The starting design was an 82-residue minibinder, modelled with its strands and loops lying against a DUF4440 domain-containing protein from Pseudomonadota.

Target sequence: MTFKYFFSSSMLALSMVTGCSHVPGTASAPDTQAEQYIVDCSRDWAESVVTGNRSKRRIYFADDFIGTDTKGRRYDKSQVTRETGPAKQIISNTLDEINVRFFGDTAIAHGSETWTRKDGSTGRYVWTDIWIKRSGQWQIIAAQDAAVPVPTPPRNDGT

Starting binder: MKIKAEITLTDKKTGKEIVVKLEEDELVENEDIGYVLFEKEKNKVIIEIDMIVEEYELDGDKAIGEIEVNSPDYKLIFKRIN

In silico complex, binder last:
């Protein structure tokens, strides 16, 4: 019986088995290019609410995408990729923060955005988006939005 | 003289309907639907639910002039009523 020693002299294998603060390099190491892509797409999504330019959305939305809006209603890719003109009532919608966590070919993006409307109203949404890599391409497969209550202004304590 | 229309949002899970009436070029805000605008000159209906903005071109030759939005959870129908 002949044994073939298969060794990945992978410093990779060393990274995977040492057990100190290593995370297995094949499963959980962050991909800086993937993170930057998810951030750029998330910013495009936020800004394209105002501009109406949907061309990039058609690339990063998965065909099986389902989102949930702040009223608890599901929506799909067709509703967010259909061509539009510039928004009529939304003046600005700005990505405030985003944090991306990777779990192999799945990523979770936590973020928030601040919007203003023509009537002077403003608000803030926080959200969690699920990304998946298929055939080397990252796409959003789910999104969940929540409206953040506007803080009550501090009371002047003159009562 | 103004064209009148209505939008019906139907919740697919409950069958509940919300009906909003509007006129041409009137911006209407409804707490359940958001902003709706029928732009007569451009023959378009604009619907903004939260940060989801949709535009639909009407068939200008239809006597009724309808569009249908069909999401996973709701159906939204715009139709002219005069």
């Amino acid at each position: 019986m002949t044994f073939k020693y298969f060794f990945s002299s992978s410093m990779l294998a060393l990274s995977m088995v040492t057990g100190c603060s290593h995370v297995p390099g094949t499963a959980s190491a962050p991909d800086t290019q993937a993170e930057q892509y998810i951030v750029d797409c998330s910013r495009d999504w936020a800004e394209s609410v105002v501009t109406g330019n949907r061309s990039k959305r058609r690339i990063y939305f998965a065909d099986d995408f389902i989102g949930t809006d702040t009223k608890g209603r599901r929506y799909d890719k067709s509703q967010v990729t259909r061509e539009t003109g510039p928004a009529k009532q939304i003046i600005s919608n700005t990505l405030d923060e985003i944090n991306v966590r990777f779990f192999g070919d799945t990523a979770i993006a936590h973020g928030s955005e601040t919007w203003t409307r023509k009537d002077g109203s403003t608000g803030r949404y926080v959200w969690t988006d699920i990304w998946i890599k298929r055939s080397g391409q990252w796409q959003i497969i789910a999104a969940q939005d929540a409206a953040v209550p506007v803080p009550t202004p501090p009371r002047n304590d003159g009562t | 003289m103004k064209i009148k229309a209505e939008i019906t949002l139907t919740d697919k899970k409950t069958g509940k309907e919300i009906v909003v009436k509007l006129e041409e070029d009137e911006l209407v805000e409804n707490e359940d639907i958001g902003y709706v605008l029928f732009e007569k000159e451009k023959n378009k209906v604009i619907i903004e639910i939260d940060m989801i903005v949709e535009e639909y071109e009407l068939d200008g030759d239809k006597a009724i002039g309808e569009i249908e939005v069909n999401s996973p959870d709701y159906k939204l129908i715009f139709k002219r009523i005069n």

The binder's stretch from E48 to Y56 ran across the target, with M51 resting among the target's V49, I90, W115 and Y125. Nearby, binder residues P72 to Y74 met the target strand carrying R73, R74 and Y75. All structures and binding effects described here were computed, not measured. Each mutant was built on the best design so far, called the baseline.

The first mutant was K42D+V53S+P72A. In the binder, K42 had sat near the target's like-charged K88, V53 had made a backbone hydrogen bond to target R54, and P72 had rested on target R74, Y75 and D76. With these mutations in place, predicted binding was much weaker than for the baseline. The model found no reliable way to dock the binder. Losing the proline's shape may have outweighed any relief of charge repulsion.

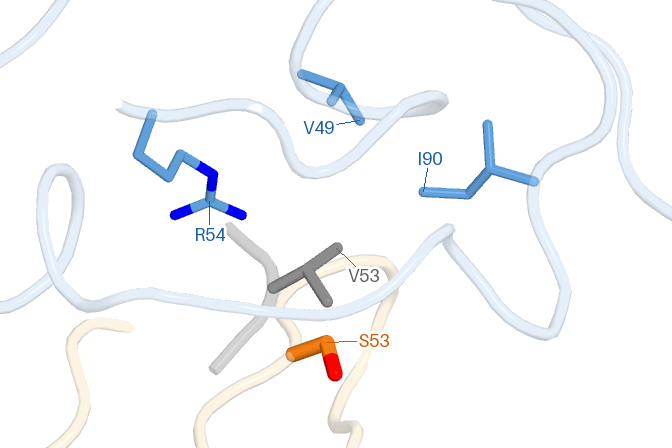
V53S, overlaid on the baseline pose near target V49, R54 and I90, with the old side chain gray, the new one orange and target residues blue. In every panel, a dashed line is a polar contact in that particular model; some don't hold up in repeat predictions, and the text doesn't count them.

In E48Q+I52R+Y74F, the original E48 had hydrogen-bonded to the target backbone at K88 and Q89 and paired with R117. Binder I52 had leaned on target Y75, while binder Y74 had touched target R73 and hydrogen-bonded to Q79. Affinity was predicted to fall sharply, and no trustworthy pose emerged. Removing a negative charge and adding a positive one probably suited this arginine-rich surface poorly.

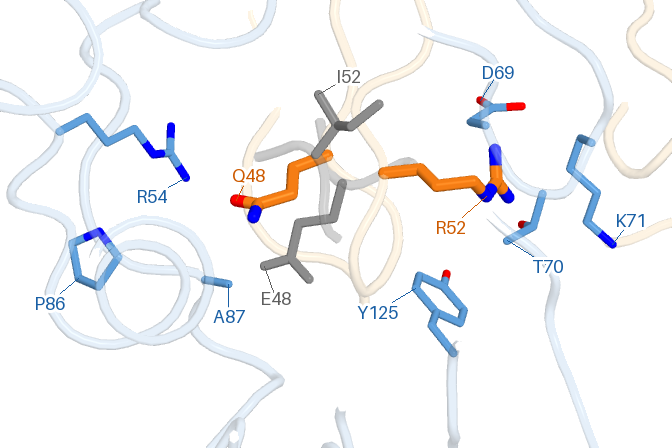
I52R and E48Q, with target R54, D69, T70, K71 and Y125 among the residues drawn.

D50P+I52L changed I52 again, along with the binder's D50, which had hydrogen-bonded to target T70 and Y125 despite lying close to the negative D69. The predicted outlook was strongly negative, with the binder's placement left uncertain. Proline cannot supply those side-chain hydrogen bonds and restricts the backbone, though the leucine may also have mattered.

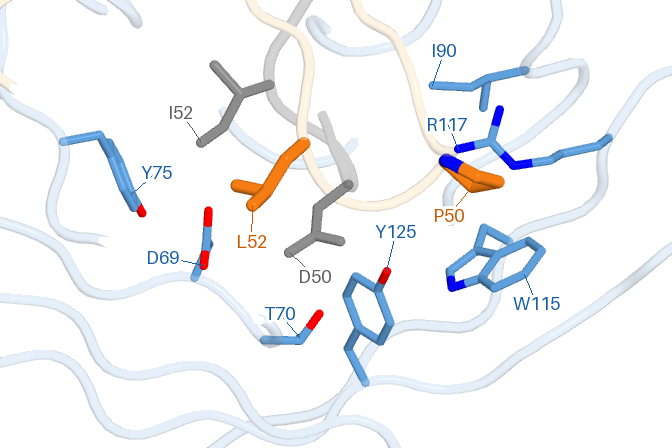
D50P and I52L, superimposed on the baseline pose near target D69, T70, Y75 and Y125.

D50E+D73T paired another mutation at D50 with one at the binder's D73, which had held target R74 through a salt bridge and a hydrogen bond to its backbone. The result was a far looser predicted binder, without a dependable pose. Glutamate kept the charge at position 50, but threonine gave it up at 73, a plausible cost beside an arginine.

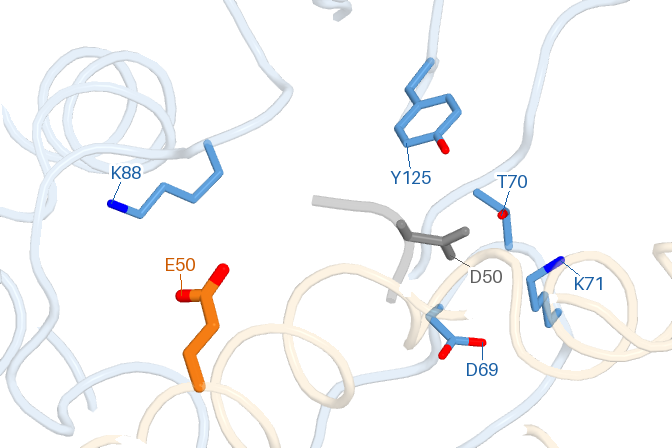
D50E, placed on the baseline pose beside target D69, T70, K71 and Y125.

Next came D32E+M51N+I52F. The binder's D32 had made a backbone hydrogen bond to target R73, while M51 and I52 had supplied neighbouring hydrophobic contacts. Modelled with the target, this mutant appeared to bind much more weakly, and its position could not be pinned down. Polar asparagine was probably a poor substitute for methionine among the target's nonpolar and aromatic side chains.

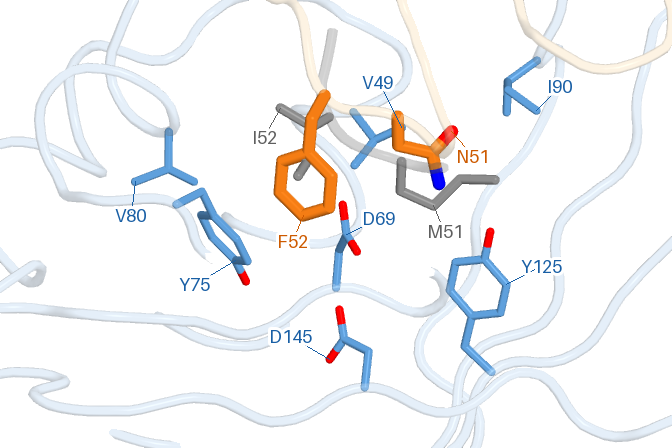
M51N and I52F, with target V49, Y75, I90 and Y125 among their surroundings.

E48A+D73E altered the binder's acidic contacts with the target's K88–Q89 backbone and with R74. Under these mutations, the modelled interaction was heavily disfavoured. No convincing complex formed. Alanine had no means of replacing the hydrogen bonds of E48, and the longer acid at 73 may have fitted less well.

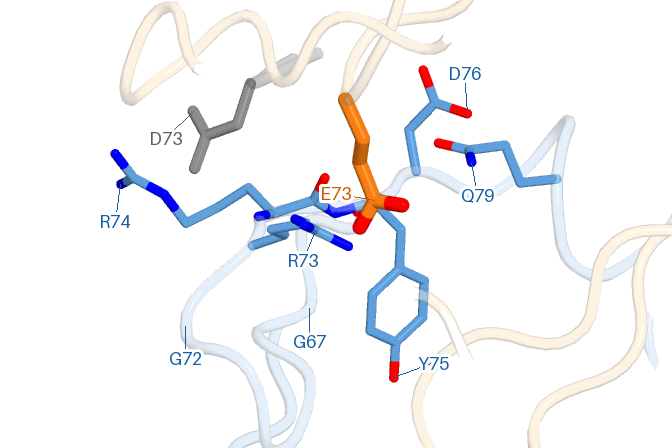
D73E, overlaid on the baseline pose near target R73, R74, Y75 and Q79.

In L27T+E54Q+E55A, binder L27 had lain against target Q89. Binder E54 had engaged the target's Q79 and R82, and E55 had touched T84 and hydrogen-bonded to the G85 backbone. With these mutations, computed binding was far weaker and the docking was unresolved. Neutralising both glutamates likely weakened the hold on the target's R82–G85 loop.

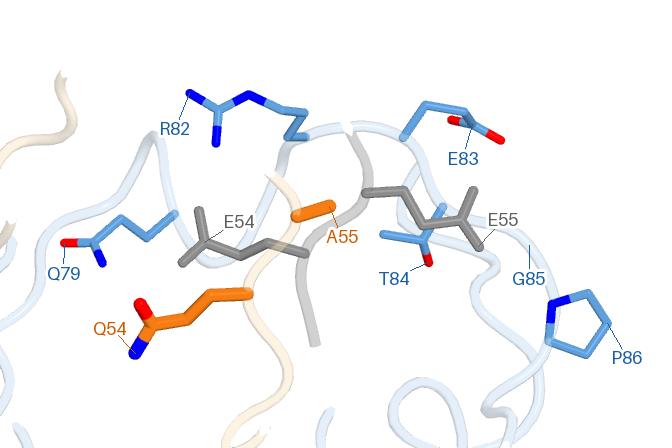
E54Q and E55A, laid over the baseline pose beside target Q79, R82, T84 and G85.

L27E+D32E+I49Q revisited binder positions 27 and 32 and added I49, which had only grazed target D69 and R73. Predicted affinity rose substantially, and this mutant became the baseline. Binder E32 kept its backbone hydrogen bond and added a salt bridge to target R73, Q49 hydrogen-bonded to target D69, and E27 just brushed target Q89 and K118. The binder's unchanged E29 also paired with target R117. Extra reach at 32 and a polar partner at 49 plausibly helped, although the gain belonged to the set as a whole. D32E had, after all, also appeared in a mutant that fared badly.

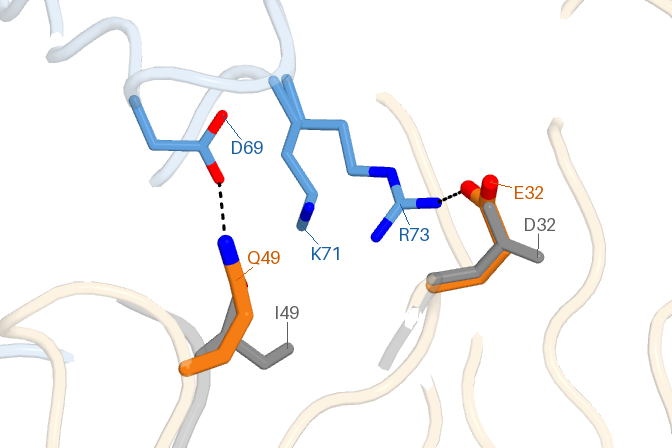
D32E and I49Q beside target D69, K71 and R73.

On this baseline, D50P+M51G replaced the binder's hydrogen bonds to target T70 and Y125, along with the methionine nestled against V49, I90, N93, W115 and Y125. The computed outlook was markedly negative. P50 lay against target W115 and Y125 but made no hydrogen bonds, G51 hardly reached the hydrophobic patch, and binder Q49 lost its bond to target D69. The mutant seemed to have surrendered both polar anchoring and nonpolar filling in one small loop.

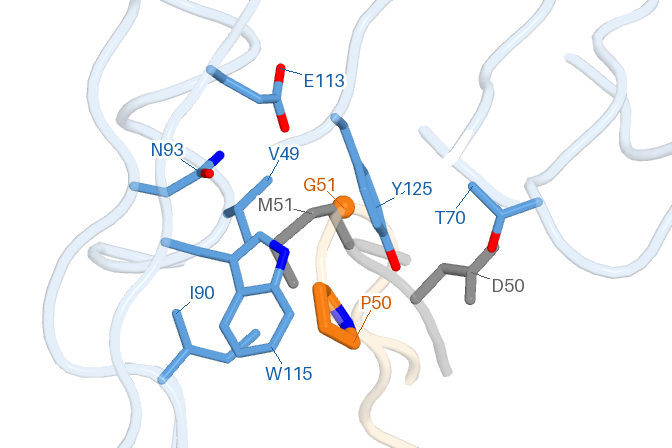
D50P and M51G, with target V49, T70, I90, W115 and Y125 among the residues shown.

E48K+D50S removed the binder acids that had bonded to the target's K88–Q89 backbone and to T70 and Y125. This was a much looser binder in the prediction, and no pose was credible. Lysine cannot accept hydrogen bonds as glutamate does, and it probably also faced repulsion from target K88 and R117.

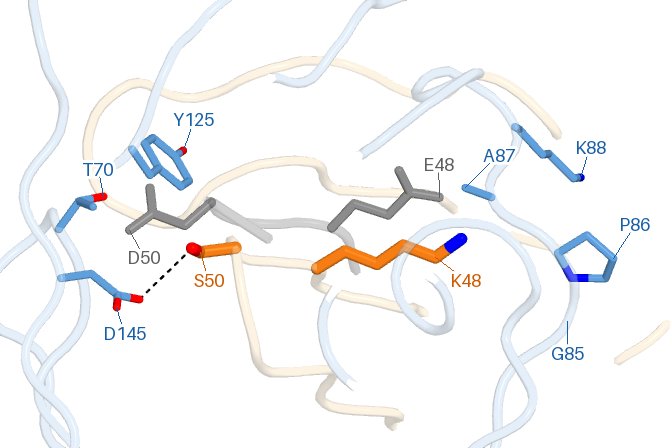
D50S and E48K, shown with target residues including T70, A87, K88 and Y125.

D50P+S71A combined the proline at 50 with a mutation of binder S71, which had hydrogen-bonded to the backbone of target R74. In the model it looked a far weaker binder, with no settled position on the target. Every mutant containing D50P had fared badly, making the proline the likelier cause.

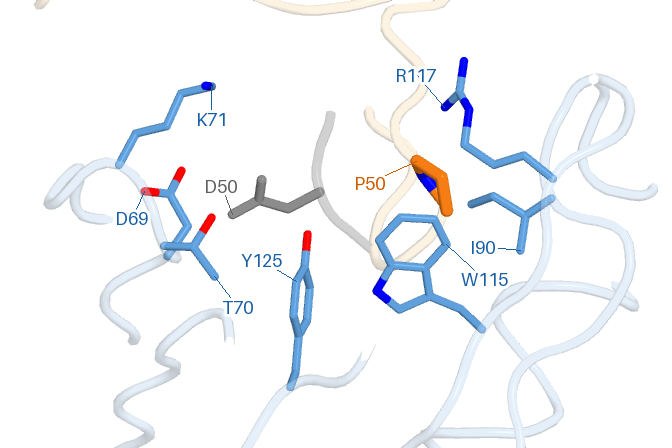
D50P, superimposed on the baseline pose near target D69, T70, W115 and Y125.

L9A+E27Q concerned marginal contacts: binder L9 had skimmed target R73, and E27 had skimmed target Q89 and K118. The predicted interaction was disfavoured. A9 made no consistent contact, Q27 only brushed target Q89, and the binder's E31 and S71 lost hydrogen bonds to target K71 and R74, respectively. These indirect losses hinted at a shift in how the binder sat, which the mutated residues' own contacts did little to explain.

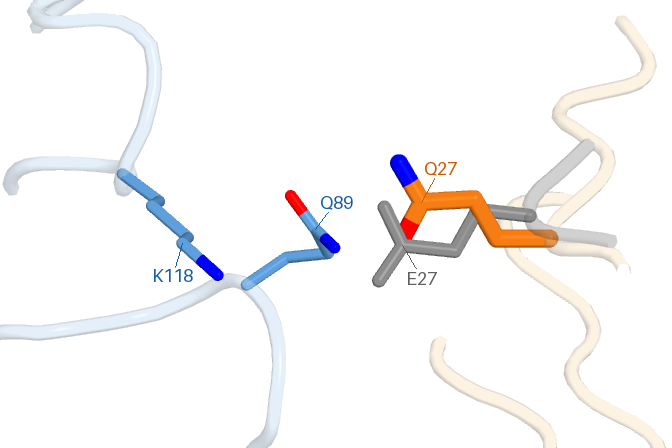
E27Q near target Q89 and K118.

In E29K+P72A, binder E29 had formed the salt bridge to target R117, and P72 had covered target R74, Y75 and D76. With both replaced, predicted binding dropped steeply and no reliable pose remained. Lysine would turn attraction to R117 into repulsion, while alanine would offer less surface and rigidity than proline.

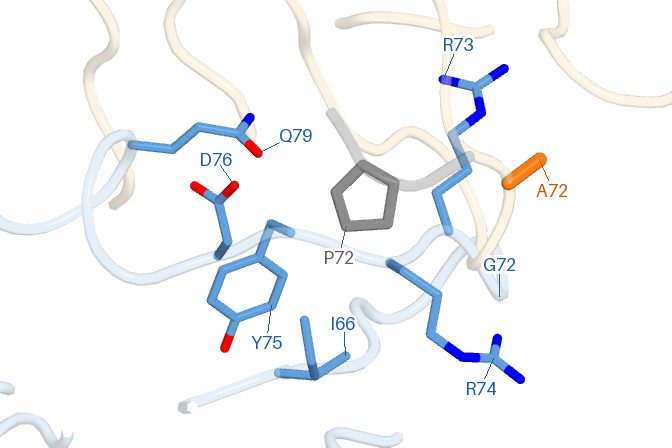
P72A, overlaid on the baseline pose near target I66, R74, Y75 and D76.

E48L+Q49K+D73Q changed the binder's hydrogen-bonding partners for the target's K88–Q89 backbone, D69 and R74. Affinity was expected to fall a long way, and the model could not place the binder with confidence. Lysine might in principle have paired with target D69, but losing two acids while adding a base probably worked against this positive surface.

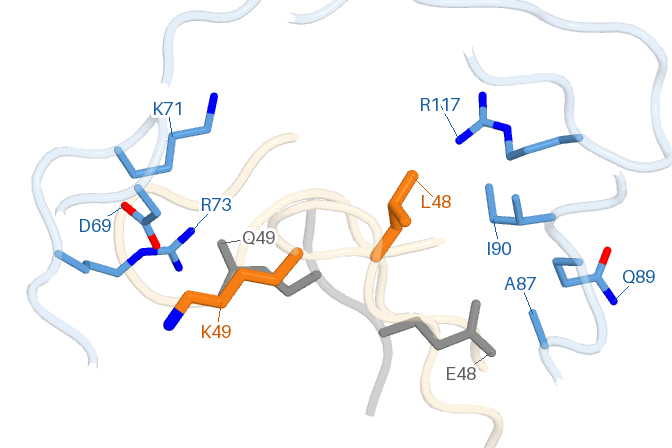
E48L and Q49K, with target D69, K71, R73, Q89 and R117 among the residues drawn.

A5L+S71A joined a mutation at binder A5, which had made no lasting target contact, to the removal of the serine that bonded to the target's R74 backbone. The predicted outlook was positive, and this mutant became the baseline. L5 stayed clear of the target, and A71 only grazed target R74 and Q79. Elsewhere, binder Q49 settled against target K71, binder P72 against target I66, and binder D73 against target R73. The serine's hydrogen bond was therefore dispensable here. Subtle repacking may have helped, but neither mutation's own contacts explained the gain.

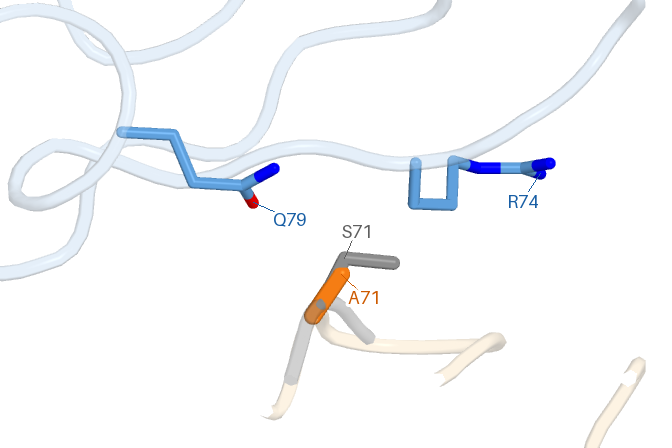
S71A beside target R74 and Q79.

In E31G+D50E+P72L, binder E31 had made a backbone hydrogen bond to target K71, D50 had engaged target T70 and Y125, and P72 had touched target I66, R74, Y75 and D76. The result was a looser predicted binder. G31 preserved the backbone bond, and E50 still bonded to target T70 but now pressed against the like-charged D69. L72 lost touch with target D76, and binder Y56 and D73 lost packing against target R82 and R73, respectively. Several small mismatches may have added up.

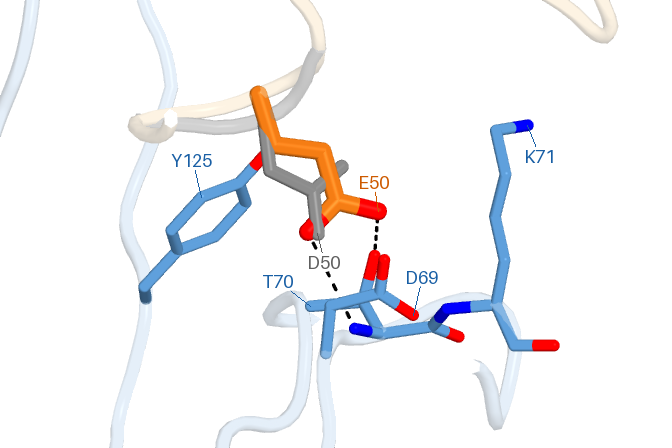
D50E beside target D69, T70, K71 and Y125.

The best design overall carried A5L+L27E+D32E+I49Q+S71A. It was predicted to bind far better than the starting design, with a confidently modelled interface.

Final binder: MKIKLEITLTDKKTGKEIVVKLEEDEEVENEEIGYVLFEKEKNKVIIEQDMIVEEYELDGDKAIGEIEVNAPDYKLIFKRIN

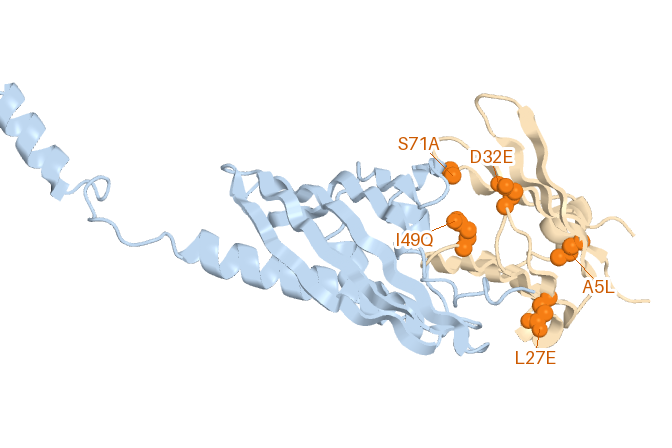
The whole final complex, with the target pale blue, the binder pale orange and side chains that differ from the start as orange spheres.

The predictions favoured a binder that met this target's basic residues with acids: E29 for target R117, E32 for target R73, E39 for target K88, and D73 beside target R74. They also favoured well-placed hydrogen-bonding side chains, with binder E48 at the target's K88–Q89 backbone, Q49 at target D69, D50 at target T70, and E54 and E55 at target Q79 and G85. Nonpolar contact came from binder M51 in the target's V49, I90, W115 and Y125 patch, I52 on target Y75, and P72 across target I66 and R74–D76.

The models argued against positive charge at binder positions 29 and 48, proline at 50, a tiny or polar residue at 51, and replacing P72 or D73. Because mutations always came in groups, these preferences remain inferences. Overall, the predictions favoured leaving the binder's E48 and D50–E55 intact and adding polar contacts around them.